# A nanobody against a Burkholderiaceae helix-turn-helix regulator

A helical glutamate marks this site, held by two positively charged side chains of the starting nanobody. The target is a helix-turn-helix transcriptional regulator from Burkholderiaceae, possibly just one domain of it.

Target: MLLRKAFGLSVSSERKARNLTQAELAELANVHLSALSALERGLRPANMDTMETVSKALGVPLSILFRRAEDLLETNPSR

Starting nanobody: QVQLVESGGGLVQPGGSLRLSCAASRSISDDDYMGWYRQAPGKERESVASHFLGGRTKYADSVKGRFTISRDNAKNTVYLQMNSLKPEDTAVYYCTTVKYGVPDWSWGQGTQVTVSS

Backbone model:
Amino acid sequence: MLLRKAFGLSVSSERKARNLTQAELAELANVHLSALSALERGLRPANMDTMETVSKALGVPLSILFRRAEDLLETNPSR
Amino acid sequence: QVQLVESGGGLVQPGGSLRLSCAASRSISDDDYMGWYRQAPGKERESVASHFLGGRTKYADSVKGRFTISRDNAKNTVYLQMNSLKPEDTAVYYCTTVKYGVPDWSWGQGTQVTVSS
């Protein structure tokens, strides 16, 4: 699993825990829905500003989102 | 950053009702997100009710039809009306707010709700 995929899963998990759709989170963060969708799916590299903005809209420190992503990589080893 | 103070919690029998209040230290815009979350011992904090931009409300499946979020902007207060309470509703309830586009979440200290016979 790639780190960007694991990070996207971490974001998706935290969003769902808050009972938010992608559209609702995108609105809170003032980002395009397509950018949030691509971020959560790990389809391409996200820029640091987008990651920070989504982190703040979730109310979860970026360091915690990356820690969860790294935990996913450990429990889902390989590519 | 706005200060939020929850009140109205307590001990209630199953099937009872409570009304939680959340007083804000400053005016809250109609455009701010407002929400109620809860956390039971040993569990993660979960969303209970949300009041979105434009007045749309959303509820957790476990509370739909029983809980109602509302707001009184003149009093800078958000309410959670809780009817038909169940033991599984036992938790500390937190009020929260955030501005759209400039997300900086504010949380209250929480109020305990205990549903027990």

Nothing here is measured at the bench: structures and outcomes alike come from computer prediction. Numbering runs sequentially along each chain and follows no antibody scheme.

That glutamate is the target's Glu24, which faces the binder's CDR2. CDR1 and CDR3 meet at the target's Leu28, and CDR3 continues to the target stretch from Lys56 to Gly59. Framework residues Tyr37 and Ser47 rest against the target's Arg18. Each mutant is compared with the parent, the best design so far, and its swaps are kept only if it becomes the new parent.

## The Glu24 side of the site

K58L replaces the binder's Lys58, which forms a salt bridge with the target's Glu24, lies against Asn19 and hydrogen-bonds to that residue's backbone. Computed binding goes down sharply, and no reliable pose emerges. Leucine offers neither a charge nor a side-chain hydrogen-bond donor, which probably explains the loss.

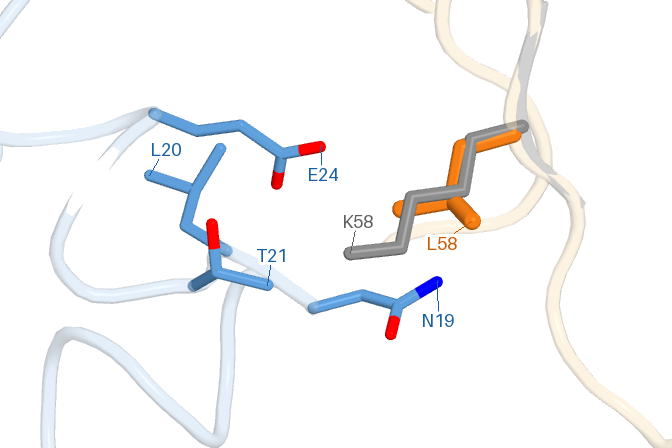
K58L laid onto the parent's pose, with the old side chain gray, the new one orange and target residues Asn19, Leu20, Thr21 and Glu24 blue. In every panel, a dashed line is a polar contact in that particular model; only those that persist from model to model count as bonds in the text.

K58R changes the same lysine, while Y100W replaces a tyrosine lying against the target's Glu27 and Leu28. The modelled interaction gets much weaker, with no trustworthy placement. Both swaps preserve chemical character but add bulk, so either could be a poor fit.

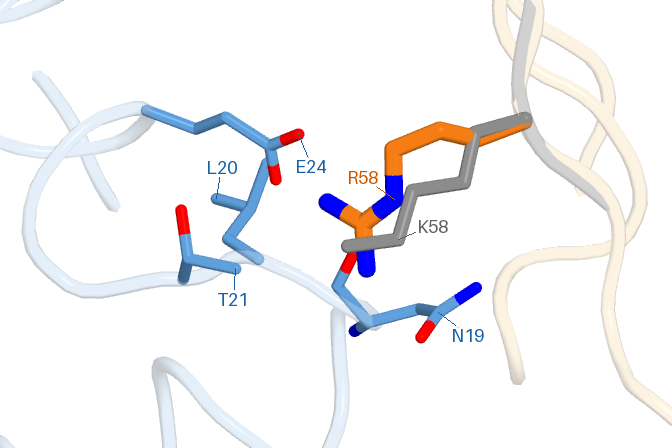
K58R laid onto the parent's pose, near target Asn19, Leu20, Thr21 and Glu24.

F52M and L53N alter neighbours in CDR2: Phe52 packs against the target's Leu20 and Glu24, and Leu53 just grazes Glu27. Computed binding is essentially unchanged. Met52 keeps Glu24 but loses Leu20, Asn53 also only grazes Glu27, and the binder's Lys58 settles closer against Glu24. The ring at 52 seems dispensable, at least in this pairing.

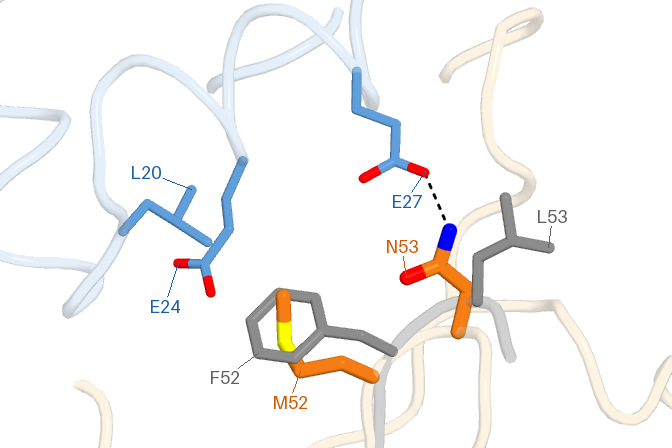
F52M and L53N beside target Leu20, Glu24 and Glu27.

## Glu27 and the edges of the site

L53Y changes that grazing leucine, and W105I removes a tryptophan that covers the target's Ala57 and Gly59 and hydrogen-bonds to the backbone of Lys56 and Ala57. The pair is predicted to diminish binding greatly, leaving the pose uncertain. Isoleucine lacks both the broad ring and its NH donor, so I suspect W105I, though the tyrosine may contribute.

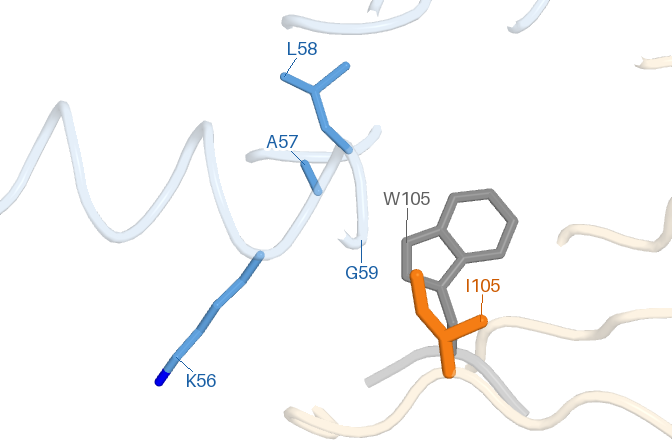
W105I laid onto the parent's pose, near target Lys56, Ala57, Leu58 and Gly59.

L53R and Y59R replace two residues that only brush the target, at Glu27 and Asn19 respectively. Computed binding goes up substantially, and this mutant becomes the parent. Arg53 lies along Glu27 and forms a salt bridge with it, Arg59 hydrogen-bonds to Asn19 through its own backbone, and the binder's Arg56 adds packing against Glu24. Pairing an acidic side chain is an attractive explanation, but this mutant cannot apportion the credit.

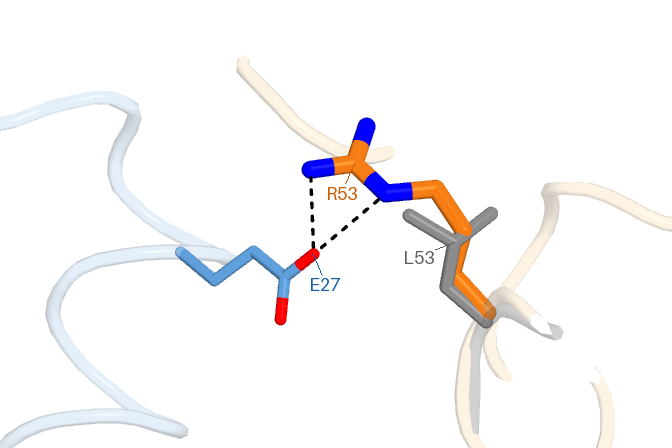
L53R beside target Glu27.

## Around Leu28

Y100W and P103A change the tyrosine on the target's Glu27 and Leu28 and a proline resting on its Lys56 and Ala57. The modelled interaction gets far weaker, and no dependable pose remains. Y100W has now appeared in two heavy losses, which casts suspicion on the larger ring without isolating it.

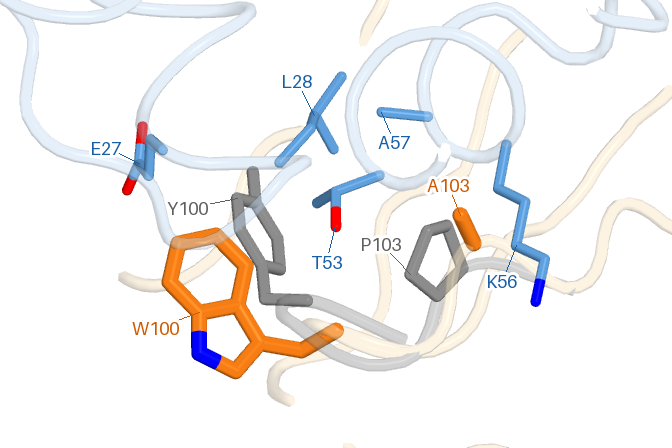
P103A and Y100W with target Glu27, Leu28, Thr53, Lys56 and Ala57.

Y33I swaps the CDR1 tyrosine that leans on the target's Leu28. Alone, it is predicted to diminish binding severely, and the nanobody can no longer be placed with confidence. Being hydrophobic is evidently not enough here; a short, branched side chain probably cannot match the ring's reach and flat face.

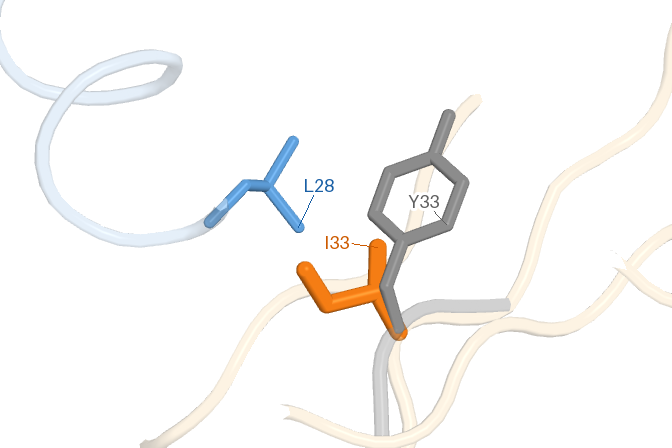
Y33I laid onto the parent's pose, beside target Leu28.

G101I adds a side chain to a glycine whose backbone hydrogen-bonds to that of the target's Leu28. Computed binding goes down. The hydrogen bond survives, Ile101 reaches the target's Asn30, and Trp105 picks up the target's Leu58, but the binder's Tyr33 loses its hold on Leu28. The added bulk may shift the loops, gaining outlying contacts at the expense of a central one.

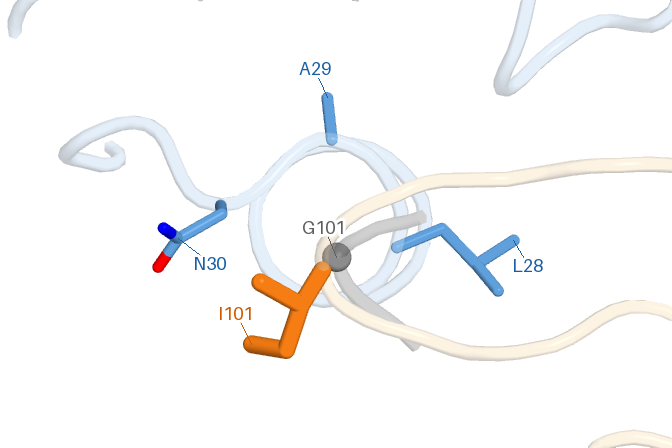
G101I with target Leu28, Ala29 and Asn30.

R56Q and Y100K replace the binder's arginine paired with the target's Glu24 and its tyrosine over Glu27 and Leu28. The modelled interaction gets much weaker, without a credible pose. Glutamine gives up the charge, and lysine, although it might pair with Glu27, gives up the aromatic face. Either could be responsible.

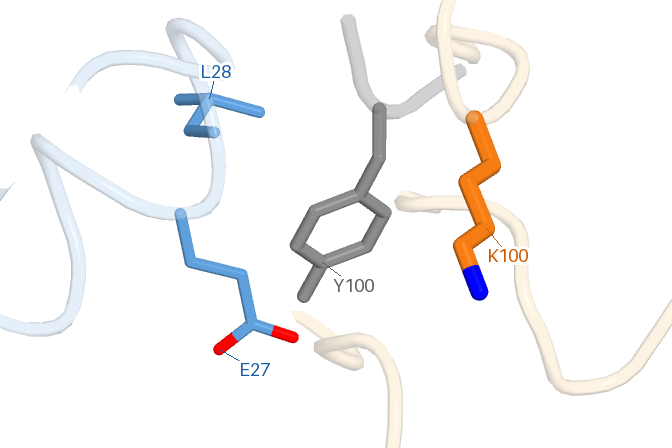
Y100K beside target Glu27 and Leu28.

## The loops and the Lys56 helix

R59S changes the arginine whose backbone bonds to the target's Asn19, and P103G removes the proline on the target's Lys56 and Ala57. Together they are predicted to boost binding, and both pass into the new parent. Ser59 and Gly103 make only glancing contact, but the binder's Ser47 gains a hydrogen bond to the backbone of Arg18, and Trp105 reaches the target's Leu58. Perhaps a looser CDR3 seats better, though neither swap is tested alone.

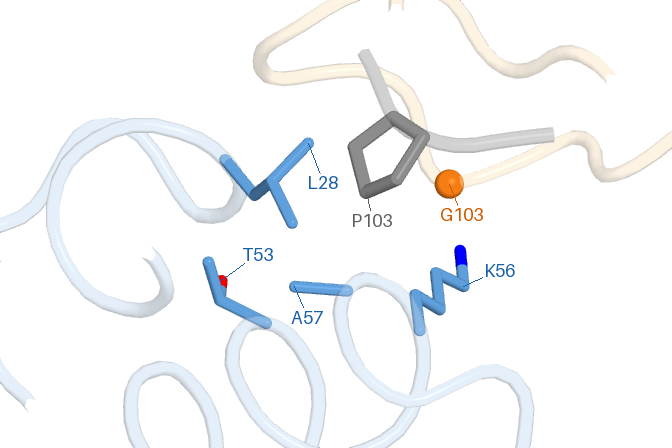
P103G with target Leu28, Thr53, Lys56 and Ala57.

V102P replaces a CDR3 valine that scarcely meets the target's Lys56. The modelled interaction gets stronger, making this the parent. Pro102 nestles against the target's Ala29, Thr53, Lys56 and Ala57, spanning two helices. Its compact ring seems to suit this patch of mostly small side chains and may also steady the loop.

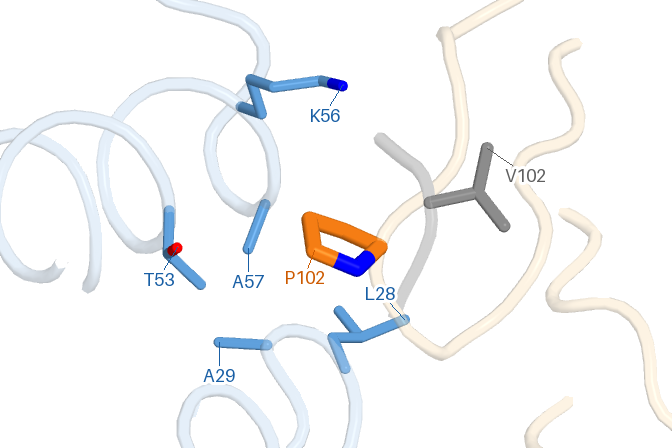
V102P with target Leu28, Ala29, Thr53, Lys56 and Ala57.

D32Y changes a CDR1 aspartate that has no lasting contact with the target. Computed binding stays about level. The tyrosine finds no partner either, and although Pro102 loses contact with the target's Thr53, that seems to matter little.

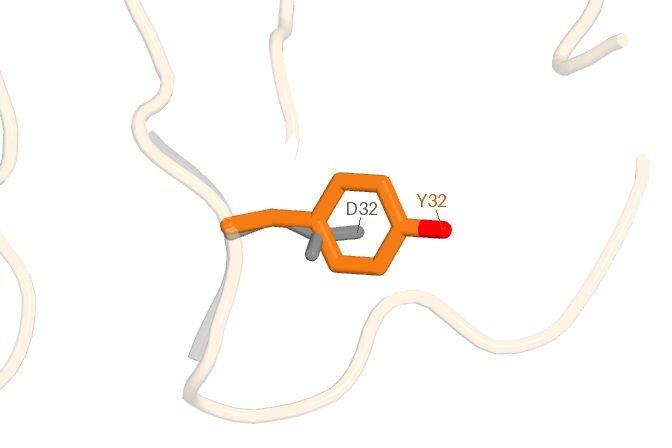
D32Y, with no target residue near enough to be drawn.

P102V takes the proline off its patch, and D104K reverses the charge of an aspartate that, in this parent, forms a salt bridge with the target's Lys56. Computed binding goes down. Val102 again only skims Lys56, and Lys104 makes no stable contact. Undoing V102P could account for the drop, so the cost of losing the bridge is unclear.

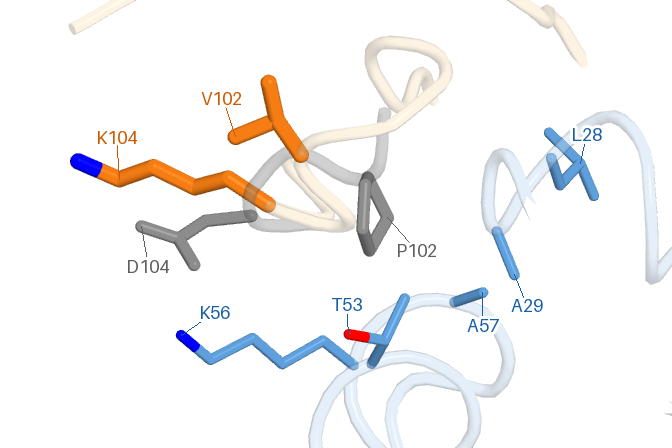
P102V and D104K with target Leu28, Ala29, Thr53, Lys56 and Ala57.

## Charged residues across the interface

R53S shortens the arginine that lies along the target's Glu27 and pairs with its charge. This single swap is predicted to diminish binding greatly. Ser53 has no persistent contact with the target. Arginine's length and charge therefore appear important, supporting a role for L53R in the earlier gain.

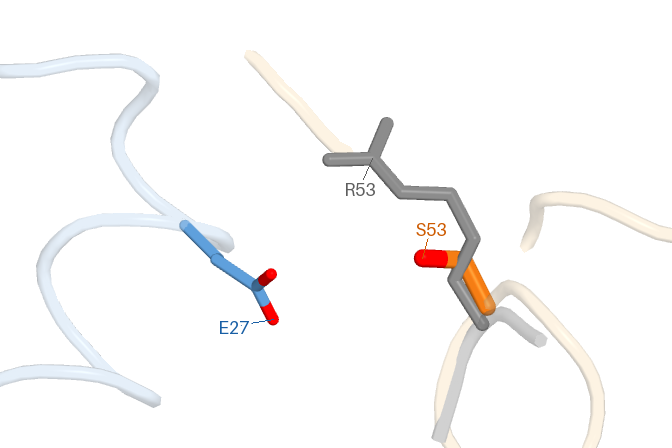
R53S beside target Glu27.

F52R puts a positive charge in place of the ring on the target's Leu20 and Glu24. The modelled interaction gets weaker. Arg52 forms a salt bridge with Glu24 and a hydrogen bond to the Asn19 backbone, while the binder's Arg56 gains a bridge to Glu27 and Ser59 a backbone bond to Asn19. However, Arg53 loses Glu27 and Tyr33 loses Leu28. Since methionine was tolerated here alongside L53N, the likelier problem is an extra charge rearranging an already well-paired surface.

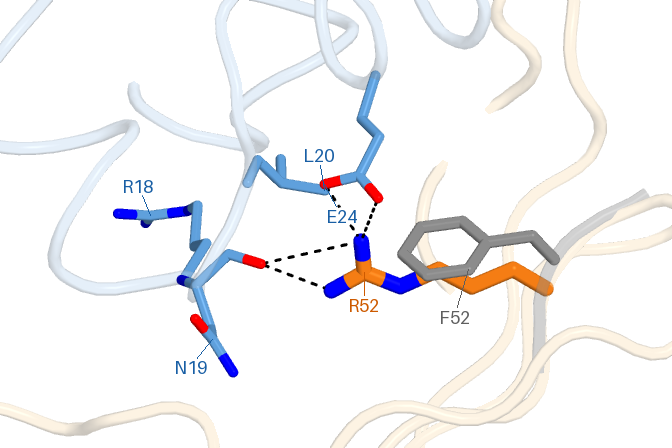
F52R with target Arg18, Asn19, Leu20 and Glu24.

G103P restores proline where glycine lightly touches the target's Lys56, and D104N neutralizes the aspartate bridged to that lysine. Computed binding goes down steeply. Pro103 regains Lys56 and Ala57, but Asn104 has no steady partner, and Pro102 comes away from the target's Ala29, Thr53 and Lys56. Consecutive prolines may constrain the loop badly, and the lost bridge may add to the damage.

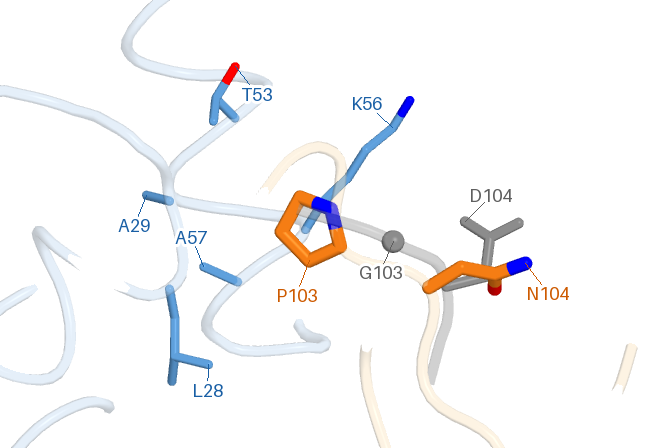
G103P and D104N with target Leu28, Ala29, Thr53, Lys56 and Ala57.

## What the target wants

The best design carries L53R, Y59S, V102P and P103G. Its predicted binding is far stronger than the starting nanobody's, and its interface is modelled with confidence.

Best design: QVQLVESGGGLVQPGGSLRLSCAASRSISDDDYMGWYRQAPGKERESVASHFRGGRTKSADSVKGRFTISRDNAKNTVYLQMNSLKPEDTAVYYCTTVKYGPGDWSWGQGTQVTVSS

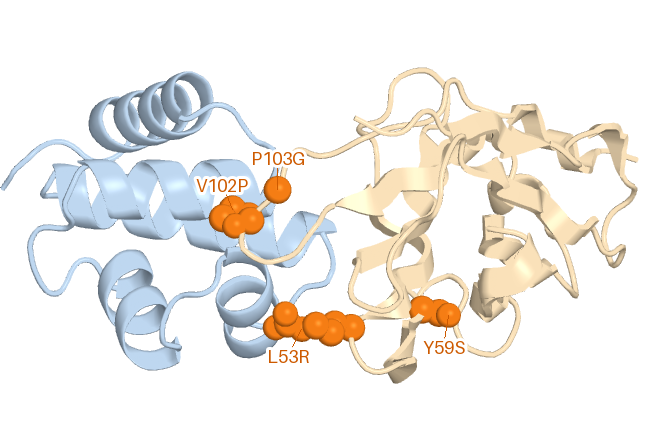
The whole final complex, with the target pale blue, the binder pale orange and side chains that differ from the start as orange spheres.

The predictions favor long, positive side chains facing the target's two glutamates: the binder's Arg53 for Glu27, and Arg56 and Lys58 for Glu24, with Lys58 also bonding to Asn19. Position 52, between these contacts, does better uncharged. Around the target's Leu28, they favor the binder's Tyr33 and a slim Gly101, and probably Tyr100.

Toward the target's Lys56 and Ala57, the preferred CDR3 has a compact Pro102 followed by Gly103, an acidic Asp104 and the broad ring of Trp105. The evidence for the last three, as for Arg56 and Tyr100, comes only from paired swaps.

The predictions argue against stripping charge from binder position 53 or 58, trading the ring at 33 for a branched side chain, or adding bulk at 101. Extra contacts are no guarantee of a gain: both G101I and F52R make new ones, yet both separate Tyr33 from the target's Leu28 and lower computed binding.